Q: The target is the bacterial alkylphosphonate utilization operon protein PhnA: MNKEPKCPKCGMENTYFDSSTDLYVCPDCSHEFSTEAADDEAEDKTPRDSNGTELLTGDSVTLIKDLKVRGSSIVLKRGTKVKSIRLTEDHEEVDCKIDGTSFVLKTCFLKK

The starting binder is a nanobody, with both chains numbered sequentially: EVQLVESGGGVVQPGGSLRLSCAASGFTLSDYGMYWYRQAAGIERELIASIFSDGSIHYVKSVKGRFTISRDNSENTMYLQMNSLRAEDTGLYYCAKGRRPNSLYVDFEADEYAYWGQGTLVTVSS

Here is the predicted structure of the unmutated complex.
């Protein structure tokens, strides 16, 4: 499984391979580098609750603290039960509905 | 390519009005939650208004009743009508595109969920 390497100098993720030099190039800082010595271990993309328990679409969870919804007066109370979550492309977030309103929750604030 | 271009900023007297525009390209504006933020000098960006795909609208307390968010889907453009402007409304105003059509982001920082425009400056001075 091949992955685009992050620039080791600035962390930019849009590096490209220059076949004339056999090096990756960061377009932001012009850093050139090789990935031959890099430890390219796969990122852990498993969505997990605050205790490290794996989350699955359809799981029930509870909130571990009061959480404020920015741009509104809504506060989701500690202990609120979310009956069914939906996993997203981002392993740190889940989609859900609470009382007909759709929310995006961070997985680190959930307990399965 | 997602692009957001804000316009309509300027200098206005206290009590005056301005209408800001956010022209979107690279996506259909009505498919996403869209936001207005503002930033005074030396202060973090503040979310001030939201409009979602289903037409629902949210305002923060400091602007509710004075500002009106809207959109024109045929022009792919979002607007912020600002009335009864005050000196404390001075700042750089940004529009932003969310990643979800109708979801509210719970305990997220402003820069965690949005694409940003370049901003348009509003100055309220006598």
């Amino acid at each position: 499984m091949n992955k685009e390497p992050k620039c080791p100098k600035c962390g930019m993720e849009n590096t490209y391979f220059d076949s004339s030099t056999d090096l990756y190039v960061c377009p932001d800082c012009s850093h050139e580098f090789s990935t031959e010595a890099a430890d390219d271990e796969a990122e852990d993309k498993t969505p997990r609750d605050s205790n490290g328990t794996e989350l699955l679409t359809g799981d029930s969870v509870t909130l571990i603290k009061d959480l404020k919804v920015r741009g509104s007066s809504i506060v989701l109370k500690r202990g609120t039960k979310v009956k069914s979550i939906r996993l997203t492309e981002d392993h740190e977030e889940v989609d859900c509905k609470i009382d007909g309103t759709s929310f995006v929750l961070k997985t680190c604030f959930l307990k399965k | 390519e997602v692009q957001l271009v804000e316009s309509g900023g300027g200098v206005v007297q206290p009590g005056g009005s301005l209408r800001l525009s956010c022209a979107a390209s690279g996506f259909t504006l009505s498919d996403y939650g869209m936001y207005w933020y503002r930033q005074a000098a030396g202060i973090e960006r503040e979310l001030i208004a939201s409009i979602f795909s289903d037409g629902s609208i949210h305002y923060v307390k400091s602007v509710k009743g004075r500002f009106t968010i809207s959109r024109d889907n045929s022009e792919n453009t979002m607007y912020l009508q600002m009335n009864s402007l005050r000196a404390e409304d001075t700042g750089l105003y940004y529009c932003a595109k969310g990643r979800r059509p109708n979801s509210l982001y719970v305990d997220f920082e402003a820069d965690e969920y949005a694409y940003w425009g370049q901003g348009t400056l509003v100055t309220v001075s006598s």

A: All structures and binding effects discussed here are computed, not measured.

Q: In the binder's CDR3 loop, Ser103 touches target Ser102 and Phe103. Binder Leu104 rests against target Val69 and Phe103 and forms backbone hydrogen bonds with Ser102 and Val104. Would S103F with L104G be a step backward?

A: Yes, predicted binding worsens. The variant has no reliable pose, but glycine plausibly removes packing and loosens a segment that pairs with a target strand. The starting design remains the baseline.

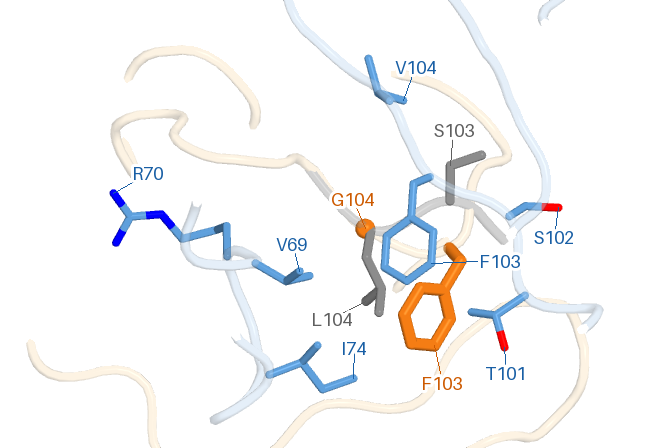
L104G and S103F near target Val69, Ser102 and Phe103, with old side chains gray, new ones orange and target residues blue. In every panel, a dashed line is a polar contact in that particular model; some don't hold up in repeat predictions, and the text doesn't count them.

Q: Binder Arg100 forms salt bridges with target Glu93 and Asp95 and touches Val104, while binder Asn102 grazes target Ser102. Estimate whether R100A, N102E and S103Y together improve, impair, or maintain binding.

A: They likely impair it. The new contacts are uncertain, though removing a positive charge and adding a negative one may suit this acidic patch poorly.

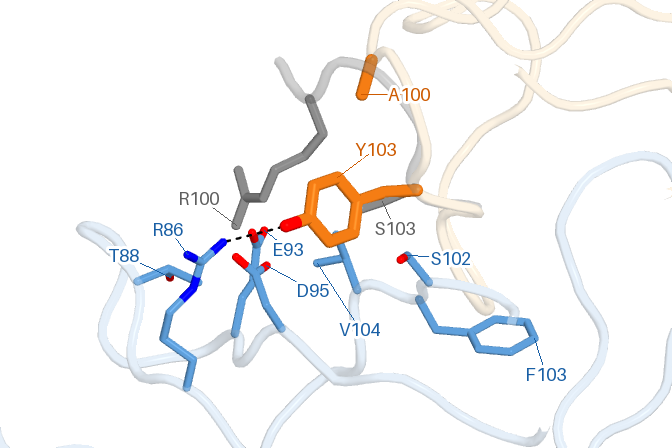
S103Y and R100A near target Glu93, Asp95 and Phe103.

Q: Binder Tyr105 lies against target Val104. Might you tell me if Y105F, combined with R100Q and S103Y, makes a weaker binder?

A: Yes, it is predicted to be weaker, with no dependable placement. Neutral glutamine cannot replace arginine's salt bridges, but this variant shares S103Y with the previous one, so either position could be responsible.

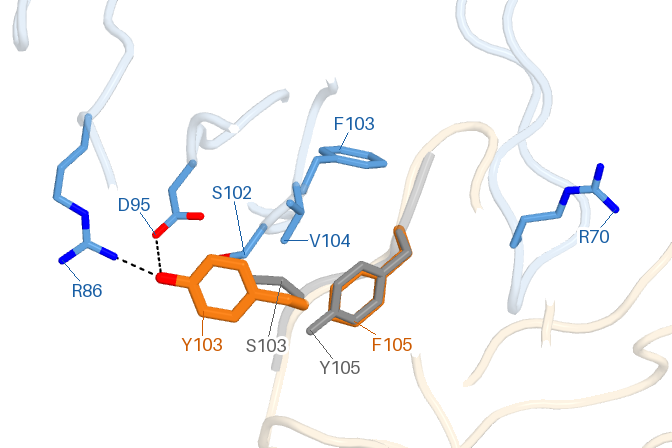
S103Y and Y105F beside target Ser102, Phe103 and Val104.

Q: Binder Val106 sits among target Leu67, Leu76, Phe103 and Leu105, pairing its backbone with Val104. Does V106Y strengthen binding?

A: No, computed binding gets weaker, and the pose is unresolved. Tyrosine is probably too large for the hydrophobic pocket that holds valine.

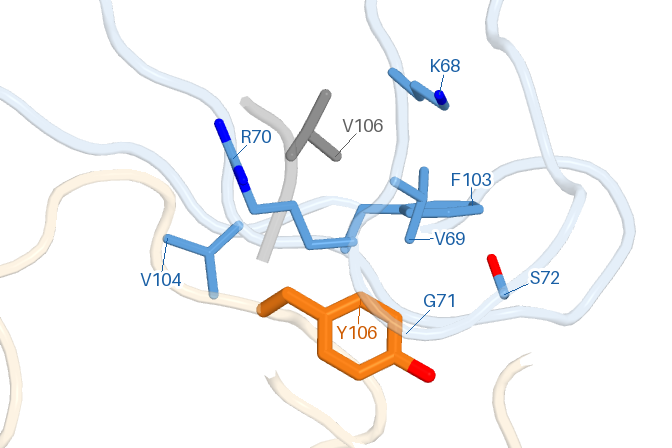
V106Y laid onto the earlier pose, near target Val69, Phe103 and Val104.

Q: Binder Leu104 has its side chain against target Val69 and Phe103. Would L104W be a step backward?

A: No, it is a large predicted step forward and becomes the baseline. Trp104 keeps those contacts and the backbone pairing and also reaches target Ser72, although binder Arg100 leaves target Val104. The broad indole ring probably covers this hydrophobic surface more fully.

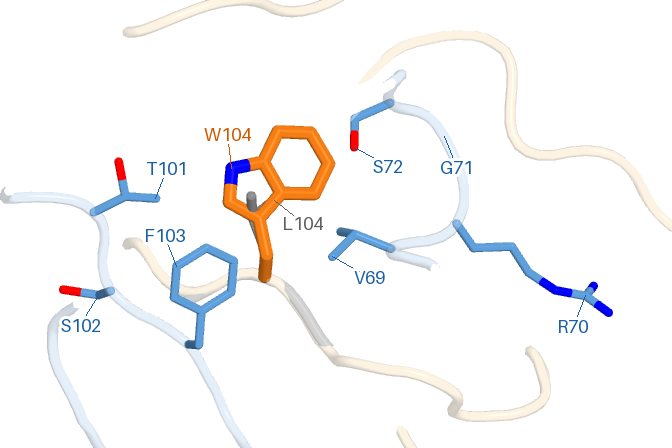
L104W beside target Val69, Ser72 and Phe103.

Q: Also in CDR3, Phe108 touches target Val104 and Lys106, while binder Ala114 has no steady partner. Estimate whether F108Y with A114L improves, impairs, or maintains binding.

A: It likely improves binding, and both replacements carry forward. Tyr108 keeps the packing and adds a hydrogen bond to target Glu93, while Leu114 makes no lasting contact. Binder Glu109 gains packing against target Arg70, and binder Trp104 leaves target Ser72. The new hydroxyl may help, but its effect is not isolated.

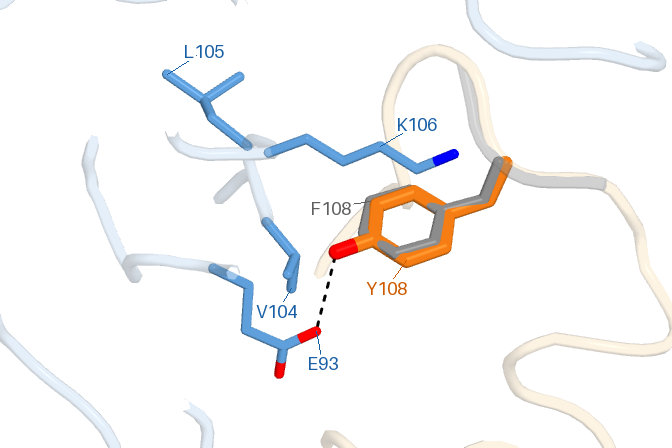
F108Y beside target Glu93, Val104 and Lys106.

Q: Binder Trp104 now covers target Val69, Ile74 and Phe103. I was wondering whether W104R makes a weaker binder.

A: Yes, weaker in the prediction. Arg104 keeps the backbone pairing but trades target Ile74 for Thr101. Binder Tyr35, Ser50 and Phe52 gain contact with target Gly71, while binder Ser103 loses its packing and Asp107 its hydrogen bond to target Lys106. In this setting, arginine may cover the hydrophobic patch less well.

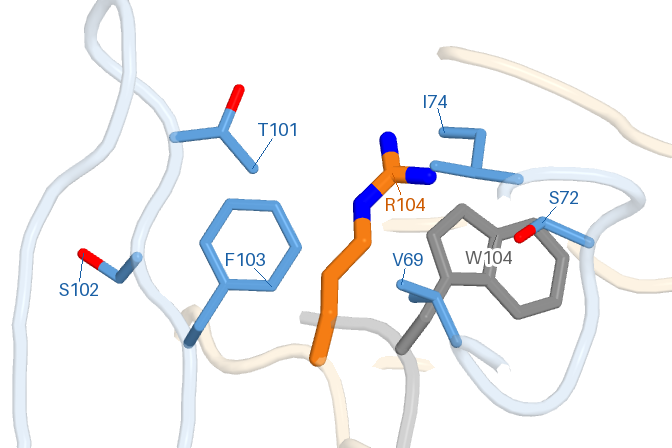
W104R near target Val69, Ile74 and Thr101, with the old binder laid onto the new pose.

Q: Binder Ser103 touches target Ser102 and Phe103, and binder Glu109 forms a salt bridge with target Arg70. Does S103P with E109D strengthen binding?

A: No, modelled binding gets much weaker, and no clear pose emerges. Proline may distort the approach to the paired strand, and the shorter aspartate may struggle to reach Arg70.

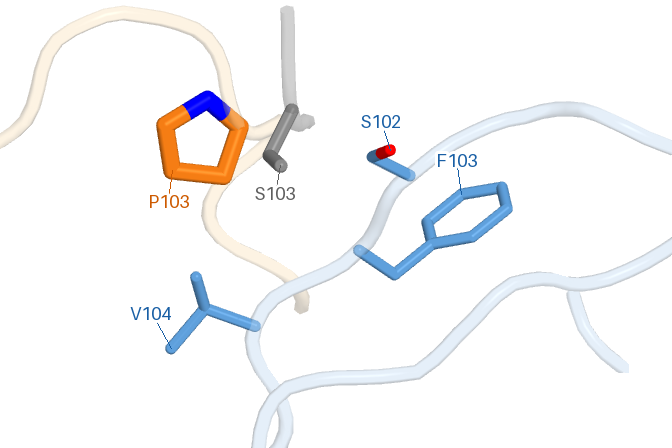
S103P beside target Ser102, Phe103 and Val104.

Q: His58 in CDR2 touches target Ser72. Binder Tyr108 hydrogen-bonds to target Glu93 and rests on Val104 and Lys106. Would H58T with Y108W be a step backward?

A: Yes, predicted binding worsens sharply. Thr58 has no steady contact, and Trp108 touches target Glu93 and Lys106 but loses the hydrogen bond and Val104. Gains elsewhere, including a salt bridge from binder Asp107 to target Lys65, apparently fail to compensate. Either replacement could be at fault.

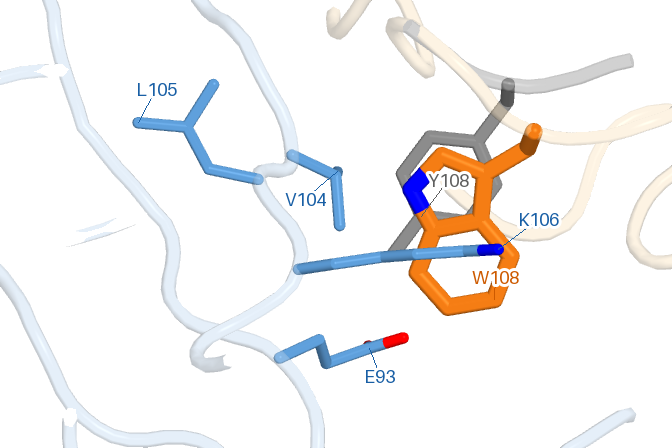
Y108W near target Glu93, Val104 and Lys106, with the old binder laid onto the new pose.

Q: Binder Asn102 only brushes target Ser102. Estimate whether N102T improves, impairs, or maintains binding.

A: It likely impairs binding severely. Thr102 makes the same faint contact, and binder Glu109 loses its packing against target Arg70. These contacts hardly explain so large an effect; threonine's branched side chain may favor a different loop shape.

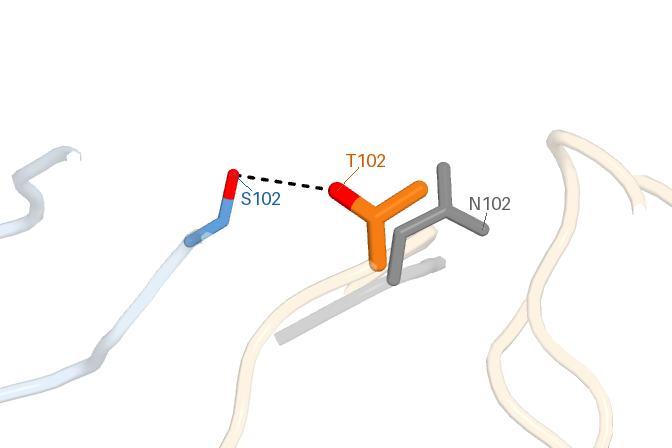
N102T beside target Ser102.

Q: Binder Val106 fills the target's hydrophobic pocket and pairs with its Val104 backbone. Might you tell me if V106P makes a weaker binder?

A: Yes, it is expected to be far weaker, and it cannot be placed reliably. Proline lacks a backbone amide hydrogen and restricts the chain, so it probably disrupts strand pairing.

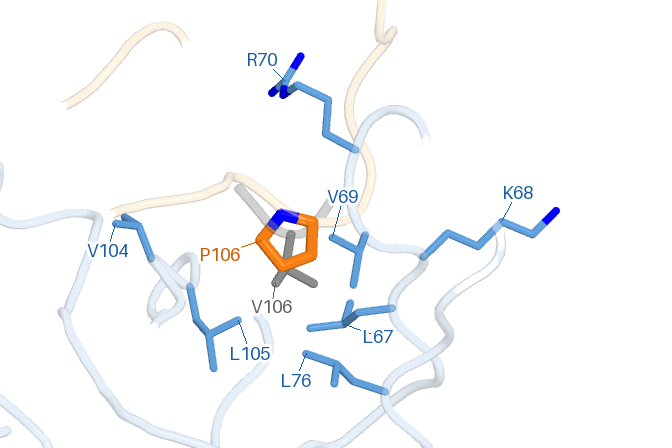
V106P among target Leu67, Leu76, Val104 and Leu105.

Q: Arg99 in CDR3 forms a salt bridge with target Glu93. Does R99H strengthen binding?

A: No, computed binding gets much weaker, leaving the pose uncertain. Histidine is shorter and mostly neutral, so it probably cannot sustain that charge pair.

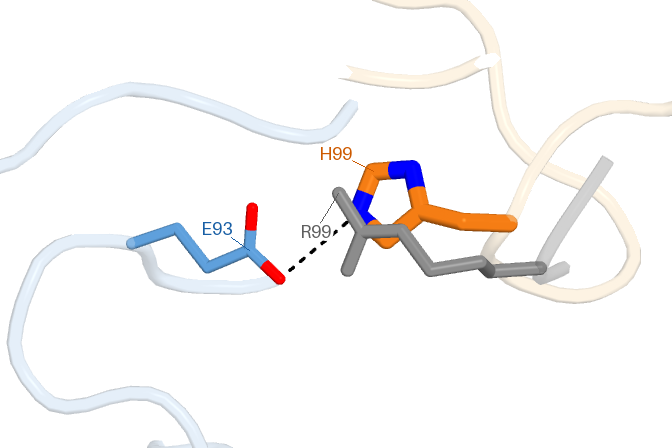
R99H beside target Glu93.

Q: Binder Trp104 covers target Val69, Ile74 and Phe103. Binder Tyr105 and Tyr108 both touch target Val104, with Tyr108 also bonding to Glu93. Would W104Y, Y105W and Y108F together be a step backward?

A: No, the prediction is more like standing still, so the baseline stays. Tyr104 keeps the packing and adds target Ser72 and Thr101. Phe108 loses the Glu93 bond but adds target Leu105, and both it and Trp105 gain backbone hydrogen bonds with target Arg70. Gains and losses may cancel.

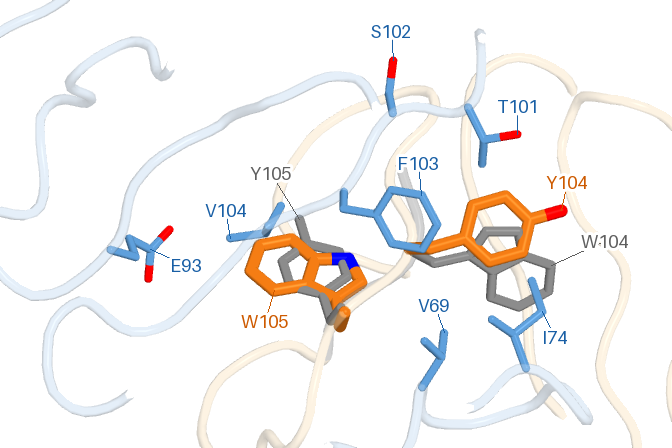
W104Y and Y105W near target Val69, Ile74, Phe103 and Val104.

Q: Starting from those same contacts of binder Trp104 and Tyr108, estimate whether W104Y with Y108W improves, impairs, or maintains binding.

A: It likely impairs binding greatly. Tyr104 adds target Thr101, and Trp108 lies against target Glu93, Val104, Leu105 and Lys106 without the hydrogen bond. The previous variant tolerates both Tyr104 and the loss of that bond, whereas both Trp108 variants fare badly. That suggests excess bulk at binder position 108, without proving it.

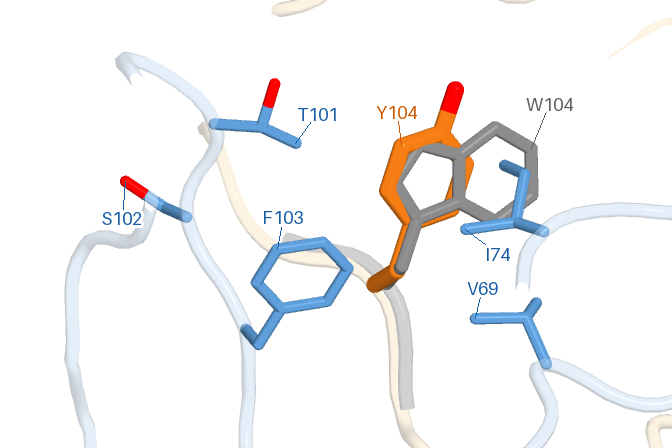
W104Y beside target Val69, Ile74, Thr101 and Phe103.

Q: In CDR3, Asp107 touches target Leu67 and Phe109 and has backbone hydrogen bonds with Lys68 and Lys106. Binder Glu112 forms a salt bridge with that same Lys106. I was wondering whether D107S with E112S makes a weaker binder.

A: Yes, a much weaker one by prediction, with no trustworthy pose. Serine offers less packing and no charge, so the pair probably complements this lysine-rich surface poorly.

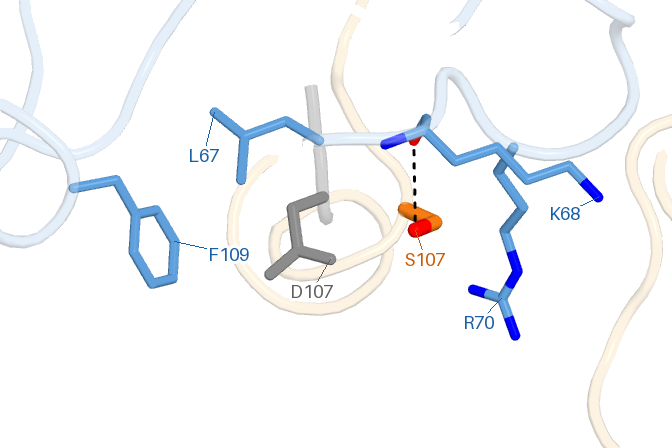
D107S near target Leu67, Lys68 and Phe109.

Q: Gly98 in CDR3 has no steady contact. Binder Ser103 touches target Ser102 and Phe103, and binder Trp104 covers target Val69, Ile74 and Phe103. Do G98D, S103K and W104R together strengthen binding?

A: Yes, they strengthen predicted binding, and all three join the baseline. Asp98 forms a salt bridge with target Arg70, Lys103 forms one with target Asp95, and Arg104 hydrogen-bonds to target Ser72. Binder Tyr35 and Ser50 engage the target loop at Gly71, while binder Arg99 and Glu109 lose their salt bridges. Since W104R alone is unfavorable, the new charge pairs plausibly supply the gain, though their shares are unknown.

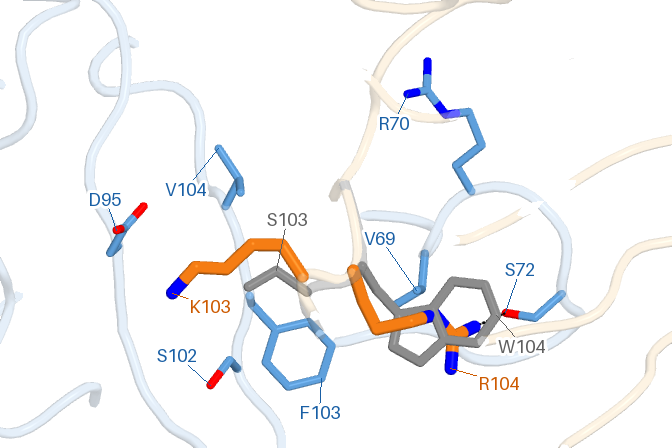
W104R and S103K near target Ser72, Asp95 and Phe103.

Q: Binder Asp98 now pairs with target Arg70, and binder Asp107 still contacts target Leu67, Lys68, Lys106 and Phe109. Would D98W with D107P be a step backward?

A: Yes, modelled binding worsens greatly, and the contacts cannot be assigned. Tryptophan cannot keep the salt bridge, and proline may disturb the backbone hydrogen bonds.

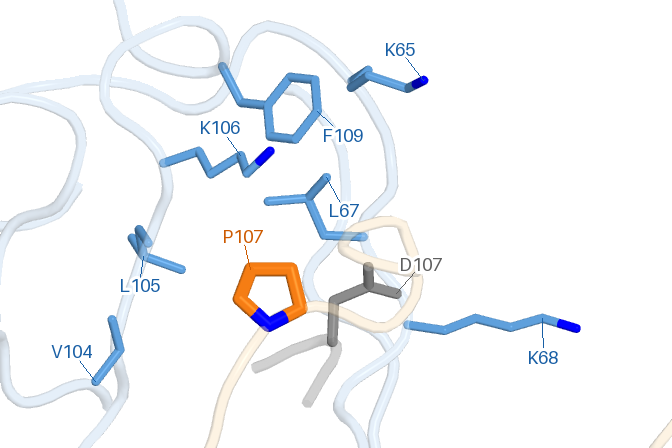
D107P near target Leu67, Lys68, Lys106 and Phe109.

Q: Tyr35 in CDR1 rests on target Arg70 and Gly71, and binder Asp98 and Leu114 also meet Arg70. Estimate whether Y35E, D98Q and L114Y together improve, impair, or maintain binding.

A: They likely impair it severely, and no convincing pose appears. All three alter the surroundings of target Arg70, so lost packing, a lost salt bridge or crowding could each contribute.

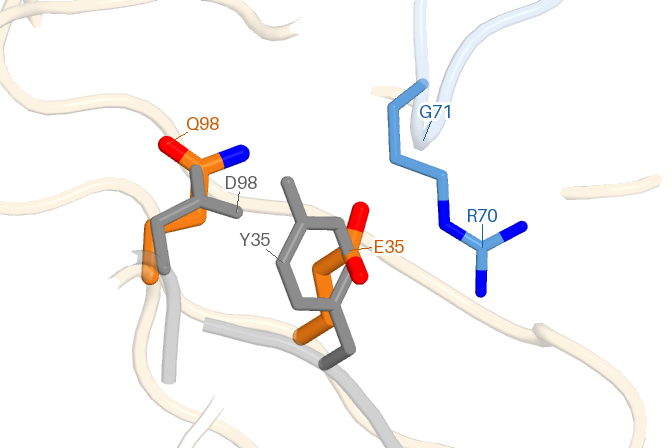
Y35E and D98Q beside target Arg70 and Gly71.

Q: Binder Tyr35 lies against target Arg70 and Gly71, while binder Arg104 touches target Val69 and Phe103 and bonds to Ser72. Might you tell me if Y35Q with R104W makes a weaker binder?

A: Yes, it is predicted to be weaker. Gln35 only grazes target Arg70. Trp104 gives up the Ser72 bond but adds target Ile74 and Thr101, and binder Arg99 regains its bridge to target Glu93. Tryptophan beats arginine in the earlier single replacement, so losing Tyr35 is the likelier cause, although the surroundings now differ.

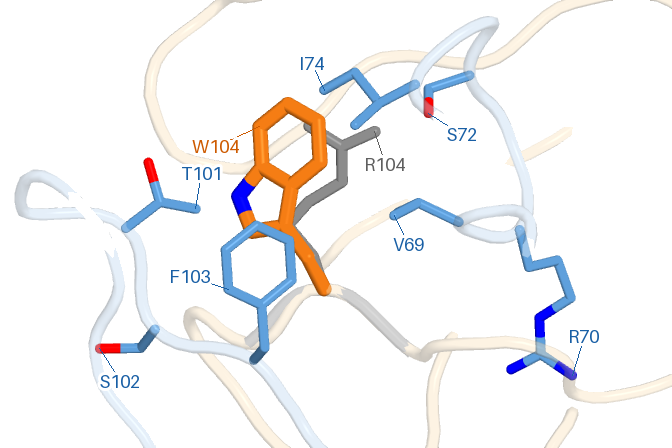
R104W near target Val69, Ser72, Ile74 and Phe103.

Q: Which design is best overall?

A: The one carrying G98D, S103K, L104R, F108Y and A114L, which is predicted to bind far better than the start: EVQLVESGGGVVQPGGSLRLSCAASGFTLSDYGMYWYRQAAGIERELIASIFSDGSIHYVKSVKGRFTISRDNSENTMYLQMNSLRAEDTGLYYCAKDRRPNKRYVDYEADEYLYWGQGTLVTVSS

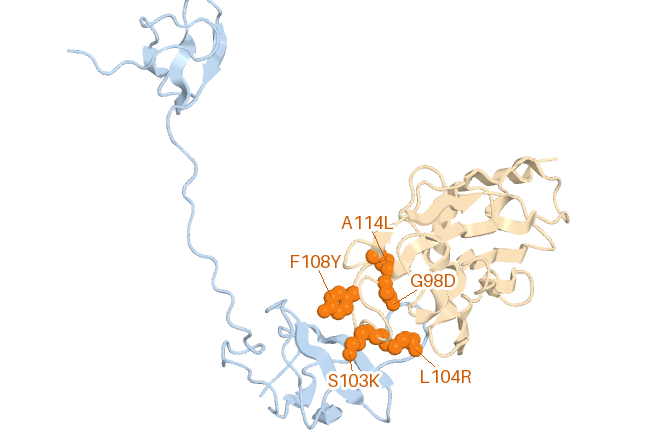
The whole final complex, with the target pale blue, the binder pale orange and side chains that differ from the start as orange spheres.

Q: What does this target want from a binder?

A: The predictions favor a CDR3 that pairs its backbone with target Ser102 and Val104 through binder positions 104 and 106, and with target Lys68 through binder Asp107. Binder position 106 suits a compact hydrophobic valine. At 104, tryptophan is the best single replacement, though arginine works alongside Asp98 and Lys103. Position 108 accepts tyrosine or phenylalanine.

Around that core, they favor complementary charges: binder Arg100 and Lys103 facing the target's Glu93 and Asp95 patch, binder Asp98 facing target Arg70, and binder Glu112 facing target Lys106. The rings of binder Tyr35 and His58 support the target loop from Arg70 to Ser73. Much of this evidence comes from combined replacements, so individual contributions remain uncertain.

In the binder, the predictions argue directly against tyrosine or proline at 106, histidine at 99 and threonine at 102, even though that last position hardly meets the target. More tentatively, they disfavor aromatics at 103, glycine at 104, tryptophan at 108, and proline at either end of the paired segment.